# Designing a nanobody against a DUF192 protein

Our target is a DUF192 domain-containing protein from Roseibium aggregatum.

Target sequence: MAAGGEIPLPTEDLTIATEKGPQQFTVEVAATDEQKAKGLMFRERMALNQGMLFLFQAAGERYFWMKNTPLSLDIIFIDDRGSIISIAEGTTPYSETVIPSQGAAKYVLELLAGTSRRLGIKPGDQVQSSSIK

Starting nanobody, numbered sequentially along the chain: QVQLVETGGGLVQAGGSLRLSCATSGFISRVMVSGWYRQAPGKERELVASINFLGRLNYADSVKGRFTISRDNAKNTISLEMNSLKPDDTAVYYCNIQRLLGSTSDNWGQGTQVTVSS

The predicted pose of the binder on its target:
């Protein structure tokens, strides 16, 4: 449990439109520099329908890594229209290998590794949430 | 703390030129992308030009052939040379760097106004 001095991240519902139909998640939202820098670092558990959505002020090349991150993740890069650009599947825990967006991303969604393959989430799929406009 | 300070903005006639400069100070390790963005009134902030850690350049279509981004690592500066300016280039221009500090990190300057008169 977090100490009383930490403020939990806001959450929101998020839907990905896939060939298998809509796939729904509840995501924590990382919007400030500190929230994004921490990300899912040190997080040891996350439910299959949970994730983290990173918000940037403008679309651009994005670079992520798995430093201090125990969970294996699918990192999903999303353009300013809410369309998935690329997916880094099954990232290696604790790796300091740099992971590029391979395009201009305004949002990044982190899910548990394997989620994209299991649910048929692919580049080009549309992502919808209150934060993605 | 990283501080980004833009200079070189101002009022210029259409067809004119300006050179923007962005000085970076503080701890600047693991910079992955350096760039210039702009935001006109009532519009969203958009990429103008960027240079990544491998030296790859990226320009918005609306500025290709007219704008040039450069980086001087010895002086910790990022510059935008803007030629053949148009009224549609009027905006606040922001310097930006993205670092790998933790998962990711995004740092912005406070912006400099560029106004292009017809």
């Amino acid at each position: 449990m977090a100490a009383g001095g930490e403020i939990p991240l806001p959450t929101e519902d998020l839907t990905i439109a896939t060939e298998k139909g809509p796939q729904q998640f509840t995501v924590e939202v990382a919007a400030t520099d500190e929230q994004k820098a921490k990300g899912l670092m040190f997080r040891e558990r996350m439910a299959l329908n949970q994730g983290m959505l990173f918000l940037f002020q403008a679309a651009g090349e994005r670079y992520f890594w798995m430093k201090n991150t125990p969970l294996s993740l699918d990192i999903i890069f999303i353009d300013d229209r809410g369309s998935i650009i690329s997916i880094a599947e099954g990232t290696t825990p604790y790796s300091e290998t740099v992971i590029p967006s391979q395009g201009a991303a305004k949002y990044v969604l982190e899910l548990l590794a394997g989620t994209s393959r299991r649910l048929g989430i692919k580049p080009g799929d549309q992502v919808q949430s209150s934060s993605i406009k | 703390q990283v501080q980004l300070v833009e200079t070189g903005g101002g009022l210029v006639q259409a067809g004119g030129s300006l050179r923007l400069s962005c000085a970076t100070s503080g701890f600047i390790s693991r910079v992955m992308v350096s760039g210039w963005y702009r935001q006109a009134p009532g519009k969203e902030r958009e990429l103008v030009a960027s240079i990544n850690f491998l030296g790859r350049l990226n320009y918005a279509d609306s500025v290709k052939g007219r704008f040039t981004i450069s980086r001087d690592n010895a002086k910790n500066t990022i510059s935008l040379e803007m030629n053949s300016l148009k009224p549609d280039d009027t905006a606040v221009y922001y310097c930006n760097i993205q670092r790998l500090l933790g998962s990711t990190s995004d740092n912005w300057g406070q912006g400099t106004q560029v106004t292009v008169s017809s």

Every structure and every shift in binding that we discuss comes from computation, not from experiment.

## The CDR loops and target residues 61 to 65

We begin with a mutant that combines R30N, N52K and D106N. In the starting design, our reference, R30 of CDR1 rests on target W65, and N52 of CDR2 hydrogen-bonds to target Y63. D106 of CDR3 lies against target F56 and forms a salt bridge with target R62.

The combination is predicted to be strongly deleterious. The model cannot place this binder with confidence, so we have no new contacts to inspect. Removing the charge opposite target R62 could matter, but we cannot single out one change.

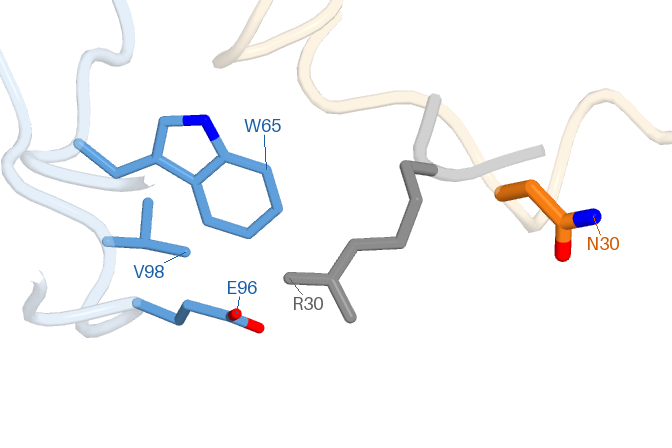
R30N near target W65, E96 and V98, with the mutant laid onto the reference pose, the old side chain gray, the new one orange and target residues blue. These views use one predicted model apiece and draw its polar contacts as dashes; a bond that most other predictions lack is treated as absent in the text.

Now consider Q98G, in CDR3. The glutamine hydrogen-bonds to the backbone of target E61, and both packs against and hydrogen-bonds to target R62.

This too is predicted to be strongly deleterious, and again no reliable pose emerges. Glycine has no side chain to make those bonds, and its flexibility may also loosen the base of the loop.

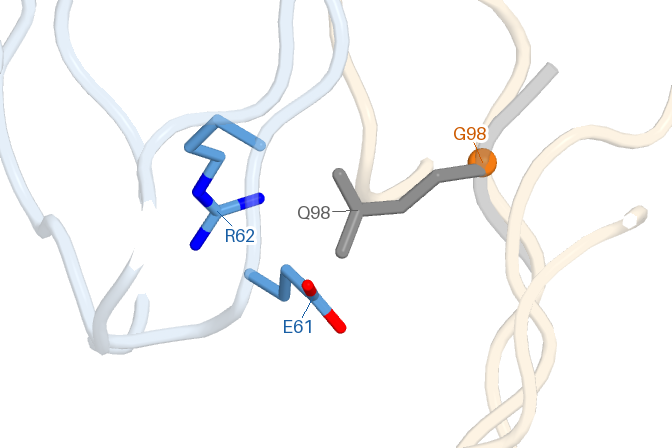
Q98G beside target E61 and R62.

## The tip of CDR3 and target A37

Further along the loop, we have S103Y. The serine meets the target through its main chain, which hydrogen-bonds to the backbone of target A37.

Tyrosine here is predicted to be deleterious. It packs on target K36 and A37, but the backbone bond goes. Its neighbor T104 also loses a backbone bond to target A37 and its contact with target K36, while framework R45 leaves target A58. The bulky ring probably gains its packing at the expense of the loop's fit.

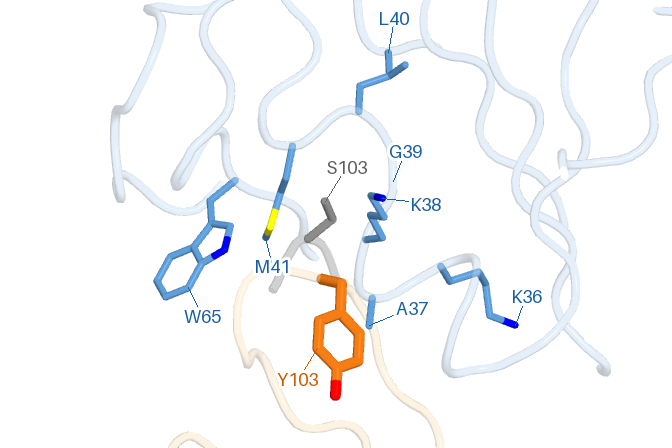
S103Y among target K36, A37, M41 and W65.

At the same position, S103R replaces that backbone-bonded serine with arginine.

This change is predicted to be beneficial, and the mutant becomes our reference. R103 keeps the backbone bond to target A37 and adds bonds to the backbone of target W65. It packs along target A37, M41 and T69, hydrogen-bonds to that threonine, and forms a salt bridge with target E110. A long, flexible side chain seems able to reach a charged partner while leaving the main chain well placed.

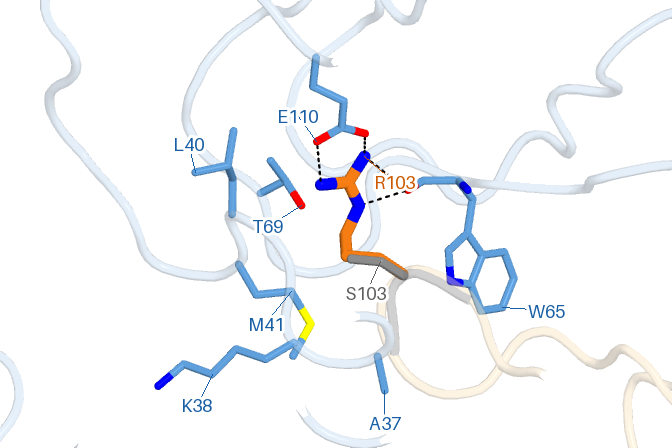
S103R with target A37, M41, W65, T69 and E110.

With R103 in place, look next door at G102R. The glycine's backbone hydrogen-bonds to target W65.

The prediction is strongly deleterious. Yet R102 keeps that bond and packs on target A37 and M41. Meanwhile, R103 loses its hydrogen bond to target T69 and picks up contact with target K38. Perhaps the adjacent arginines crowd each other, or the turn needs glycine's freedom, but the contacts alone hardly explain so large an effect.

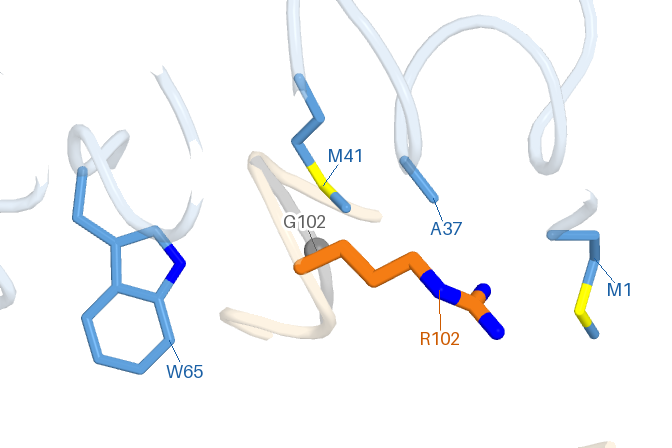
G102R near target A37, M41 and W65.

## The loops around target Y63 and W65

Back in CDR1, we take R30N by itself, replacing the arginine that lies on target W65.

It is predicted to be neutral, so the reference stays. N30 only grazes the tryptophan, and framework W108 gains contact with target A58. The arginine's packing appears dispensable, which suggests that R30N alone does not account for the earlier triple mutant's result.

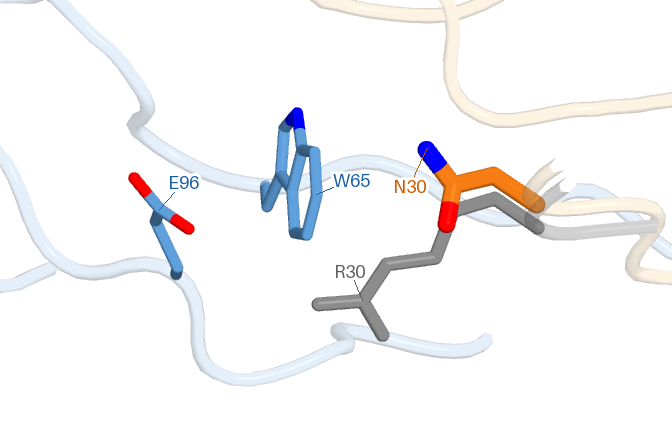
R30N beside target W65 and E96.

In CDR2, F53Y adds a hydroxyl to a ring that sits against target Y63.

Here again the change is predicted to be neutral, and we do not keep it. Y53 packs on the same target tyrosine. Presumably the shared ring does the work, and the hydroxyl adds little.

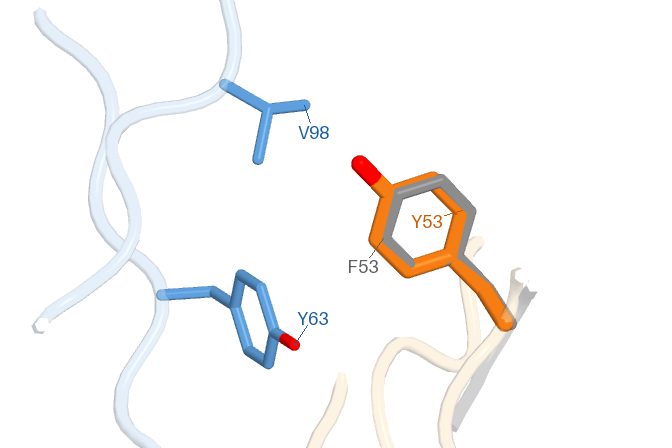
F53Y with target Y63 and V98.

What about M32K? This CDR1 methionine nestles against target Y63 and V98.

Lysine is predicted to be strongly deleterious. It makes no stable contact with the target. In CDR3, R103 loses its main-chain bond to target W65, although N107 gains a hydrogen bond to target D33. The likely problem is that a charged tip prefers water to this hydrophobic patch.

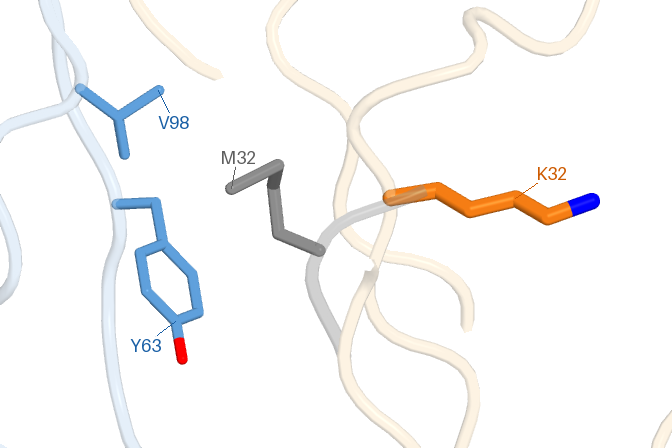
M32K opposite target Y63 and V98.

L101D puts a charge into CDR3, where the leucine only brushes target A37.

The predicted effect is neutral, and the reference is unchanged. Aspartate is just as distant a neighbor of that alanine. This side chain probably faces mostly solvent, where either chemistry is acceptable.

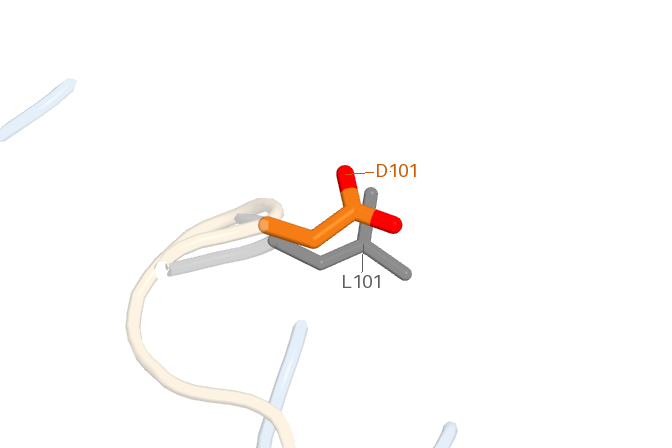
L101D, with no target residue near enough to be drawn.

We return to the methionine that packs on target Y63 and V98, this time with M32F.

Phenylalanine is predicted to be deleterious, though less so than lysine. It still touches both target residues, but binder Q98 trades a hydrogen bond to the backbone of target Y63 for one to target R62. Being hydrophobic is apparently not enough: flexible methionine may fit where a rigid ring disturbs its neighbors.

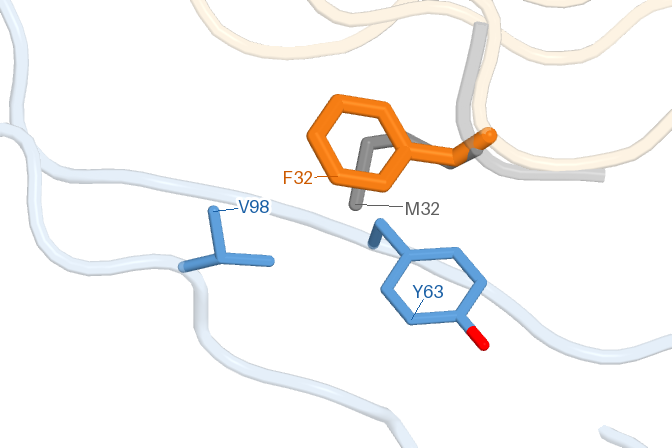
M32F against target Y63 and V98.

## CDR3 and its neighboring loops

Next is R103F. Recall that the arginine bonds to the backbones of target A37 and W65, lies along target M41 and T69, and pairs with target E110.

This mutant is predicted to be strongly deleterious. The ring packs instead on target D33, K36, A37, F56 and F64, and the arginine's polar bonds vanish. Binder G102 and T104 gain main-chain bonds to target W65 and Y63, respectively, while binder Q98 loses contacts with target R62 and Y63. As with tyrosine, an aromatic ring seems to rearrange the loop without repaying the cost.

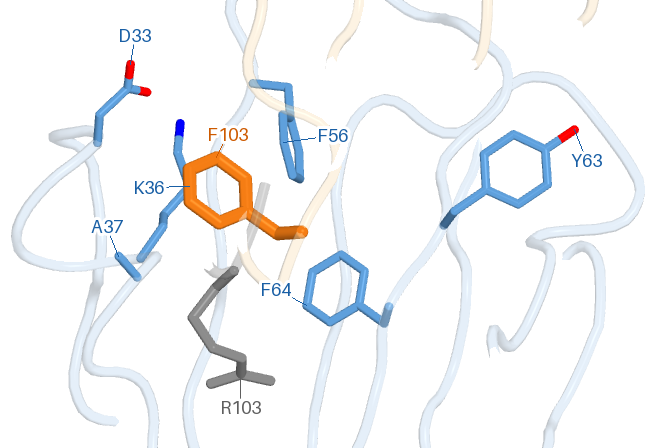
R103F near target D33, K36, A37, F56 and F64, with the reference binder laid onto the new pose.

Now we combine N52D, F53L and L100W. In the reference, N52 lightly touches target E61 and Y63, and F53 packs on that tyrosine. L100, in CDR3, sits among target Y63, F64, W65 and V98.

Together, they are predicted to be strongly deleterious, and the model finds no convincing pose. Tryptophan may be too large for the leucine's site, but the lost ring at binder position 53, or the new acid near target E61, could also contribute.

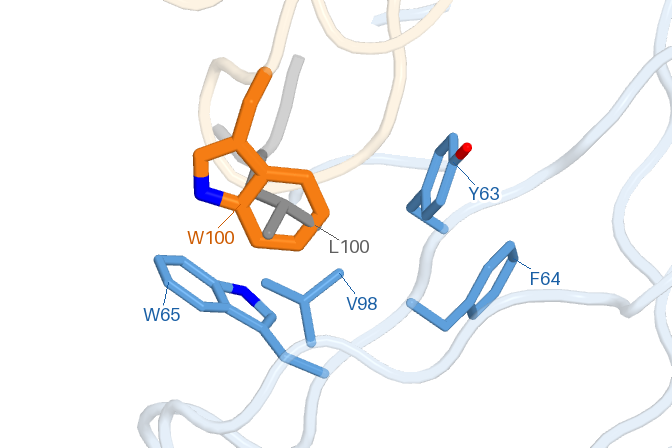
L100W among target Y63, F64, W65 and V98.

Another mutant brings together V33L and S34T in CDR1 with D106E in CDR3. Binder V33 packs on target Y63, and S34 has no persistent target contact. Binder D106 touches target F56 and pairs with target R62.

This set is predicted to be beneficial, and all three changes pass into the reference. E106 keeps the salt bridge without the F56 packing, L33 only skims target E61 and Y63, and T34 stays off the target. Framework W108 gains contact with target A58, while binder Q98 and R103 lose hydrogen bonds to target Y63 and T69, respectively. The longer acid might reach its partner more comfortably, but the contacts do not explain the gain, and no change can claim it alone.

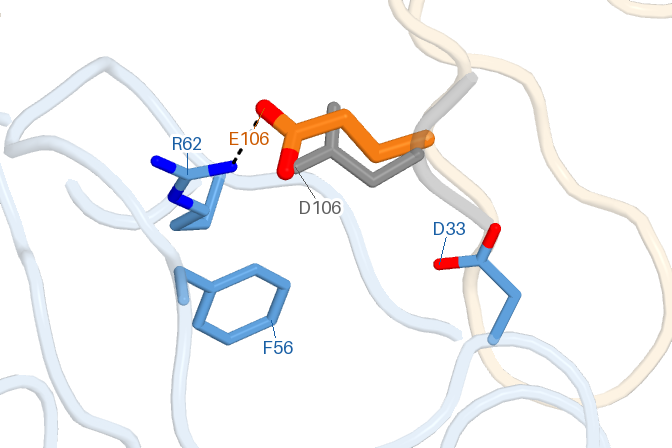
D106E with target D33, F56 and R62.

From this reference we try N52T, F53N and L100Y. Binder N52 is at the fringe of target Y63, F53 rests on it, and L100 still contacts target Y63, F64, W65 and V98.

The result is predicted to be strongly deleterious, with no trustworthy pose. Once more, a larger aromatic at binder position 100 comes with loss of the ring at 53. Either could spoil the hydrophobic packing, and we cannot separate them from each other or from N52T.

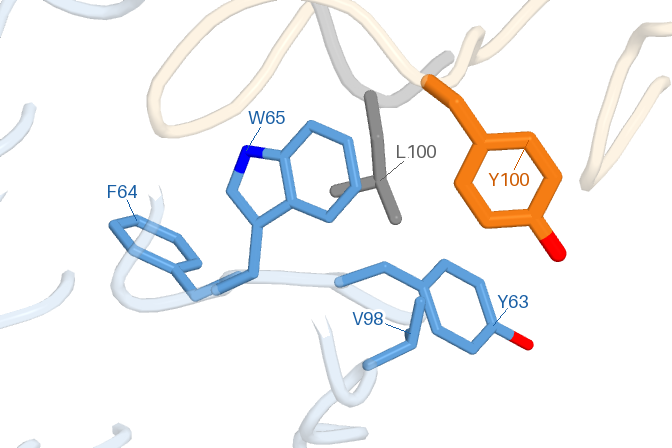
L100Y among target Y63, F64, W65 and V98.

Consider R30N, Q98D and L101D together. Binder R30 lies on target W65, Q98 hydrogen-bonds to the backbone of target E61, and L101 brushes target A37.

The combination is predicted to be deleterious. N30 and D101 make only glancing contact, while D98 exchanges the backbone bond for a salt bridge with target R62. Binder T104 gains packing on target F56, and binder E106 pairs with target K36 but also approaches the like-charged target D33. Since R30N and L101D were each neutral on the previous reference, suspicion falls on Q98D, though it is not tested alone. Like glycine, aspartate may be unable to replace glutamine's backbone bond.

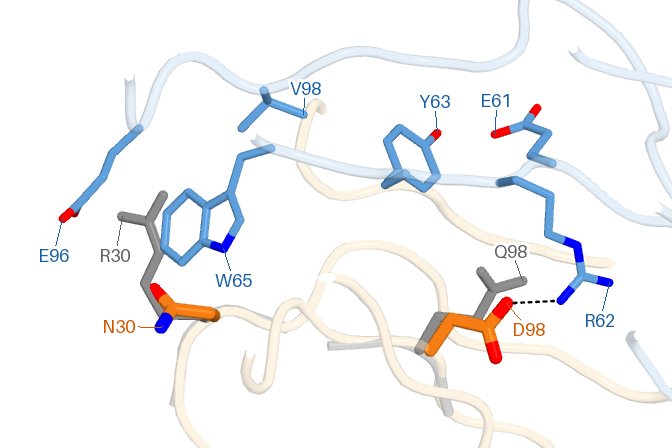
Q98D and R30N with target E61, R62, Y63 and W65.

## The whole interface

The best design carries V33L, S34T, S103R and D106E. Together, these changes are predicted to be strongly beneficial relative to the start, and the modelled interface is a confident one.

Its sequence is: QVQLVETGGGLVQAGGSLRLSCATSGFISRVMLTGWYRQAPGKERELVASINFLGRLNYADSVKGRFTISRDNAKNTISLEMNSLKPDDTAVYYCNIQRLLGRTSENWGQGTQVTVSS

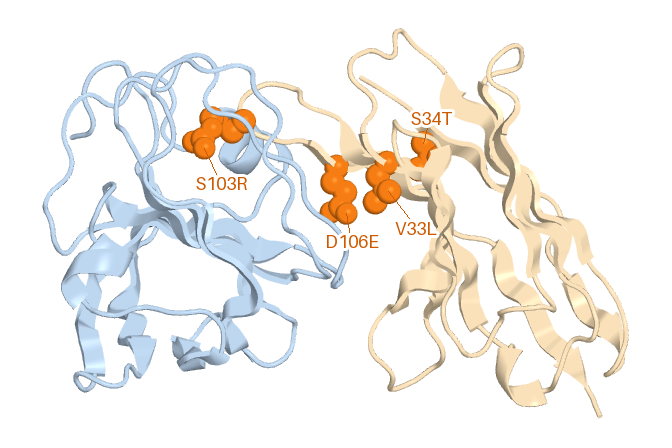
The final complex, with the target pale blue, the binder pale orange and the side chains that differ from the start as orange spheres.

So what does this target want? Above all, the predictions favor a CDR3 whose backbone bonds to target A37 and W65. That means glycine at binder position 102 and arginine at 103, reaching target E110. They also favor glutamine at 98 for the backbone of target E61, and an acid at 106 for target R62.

On the hydrophobic patch around target Y63, they favor flexible methionine at binder position 32 and accept phenylalanine or tyrosine at 53. Leucine at 100 looks worth keeping, although it is only ever changed in combination. Framework Y37, R45 and W108 cover target Q57 and A58, and framework E44 pairs with target K106, but these remain untested.

Binder positions 30 and 101 appear more tolerant. The predictions argue against aromatic rings at 103, arginine at 102, lysine or phenylalanine at 32, and shortening the glutamine at 98.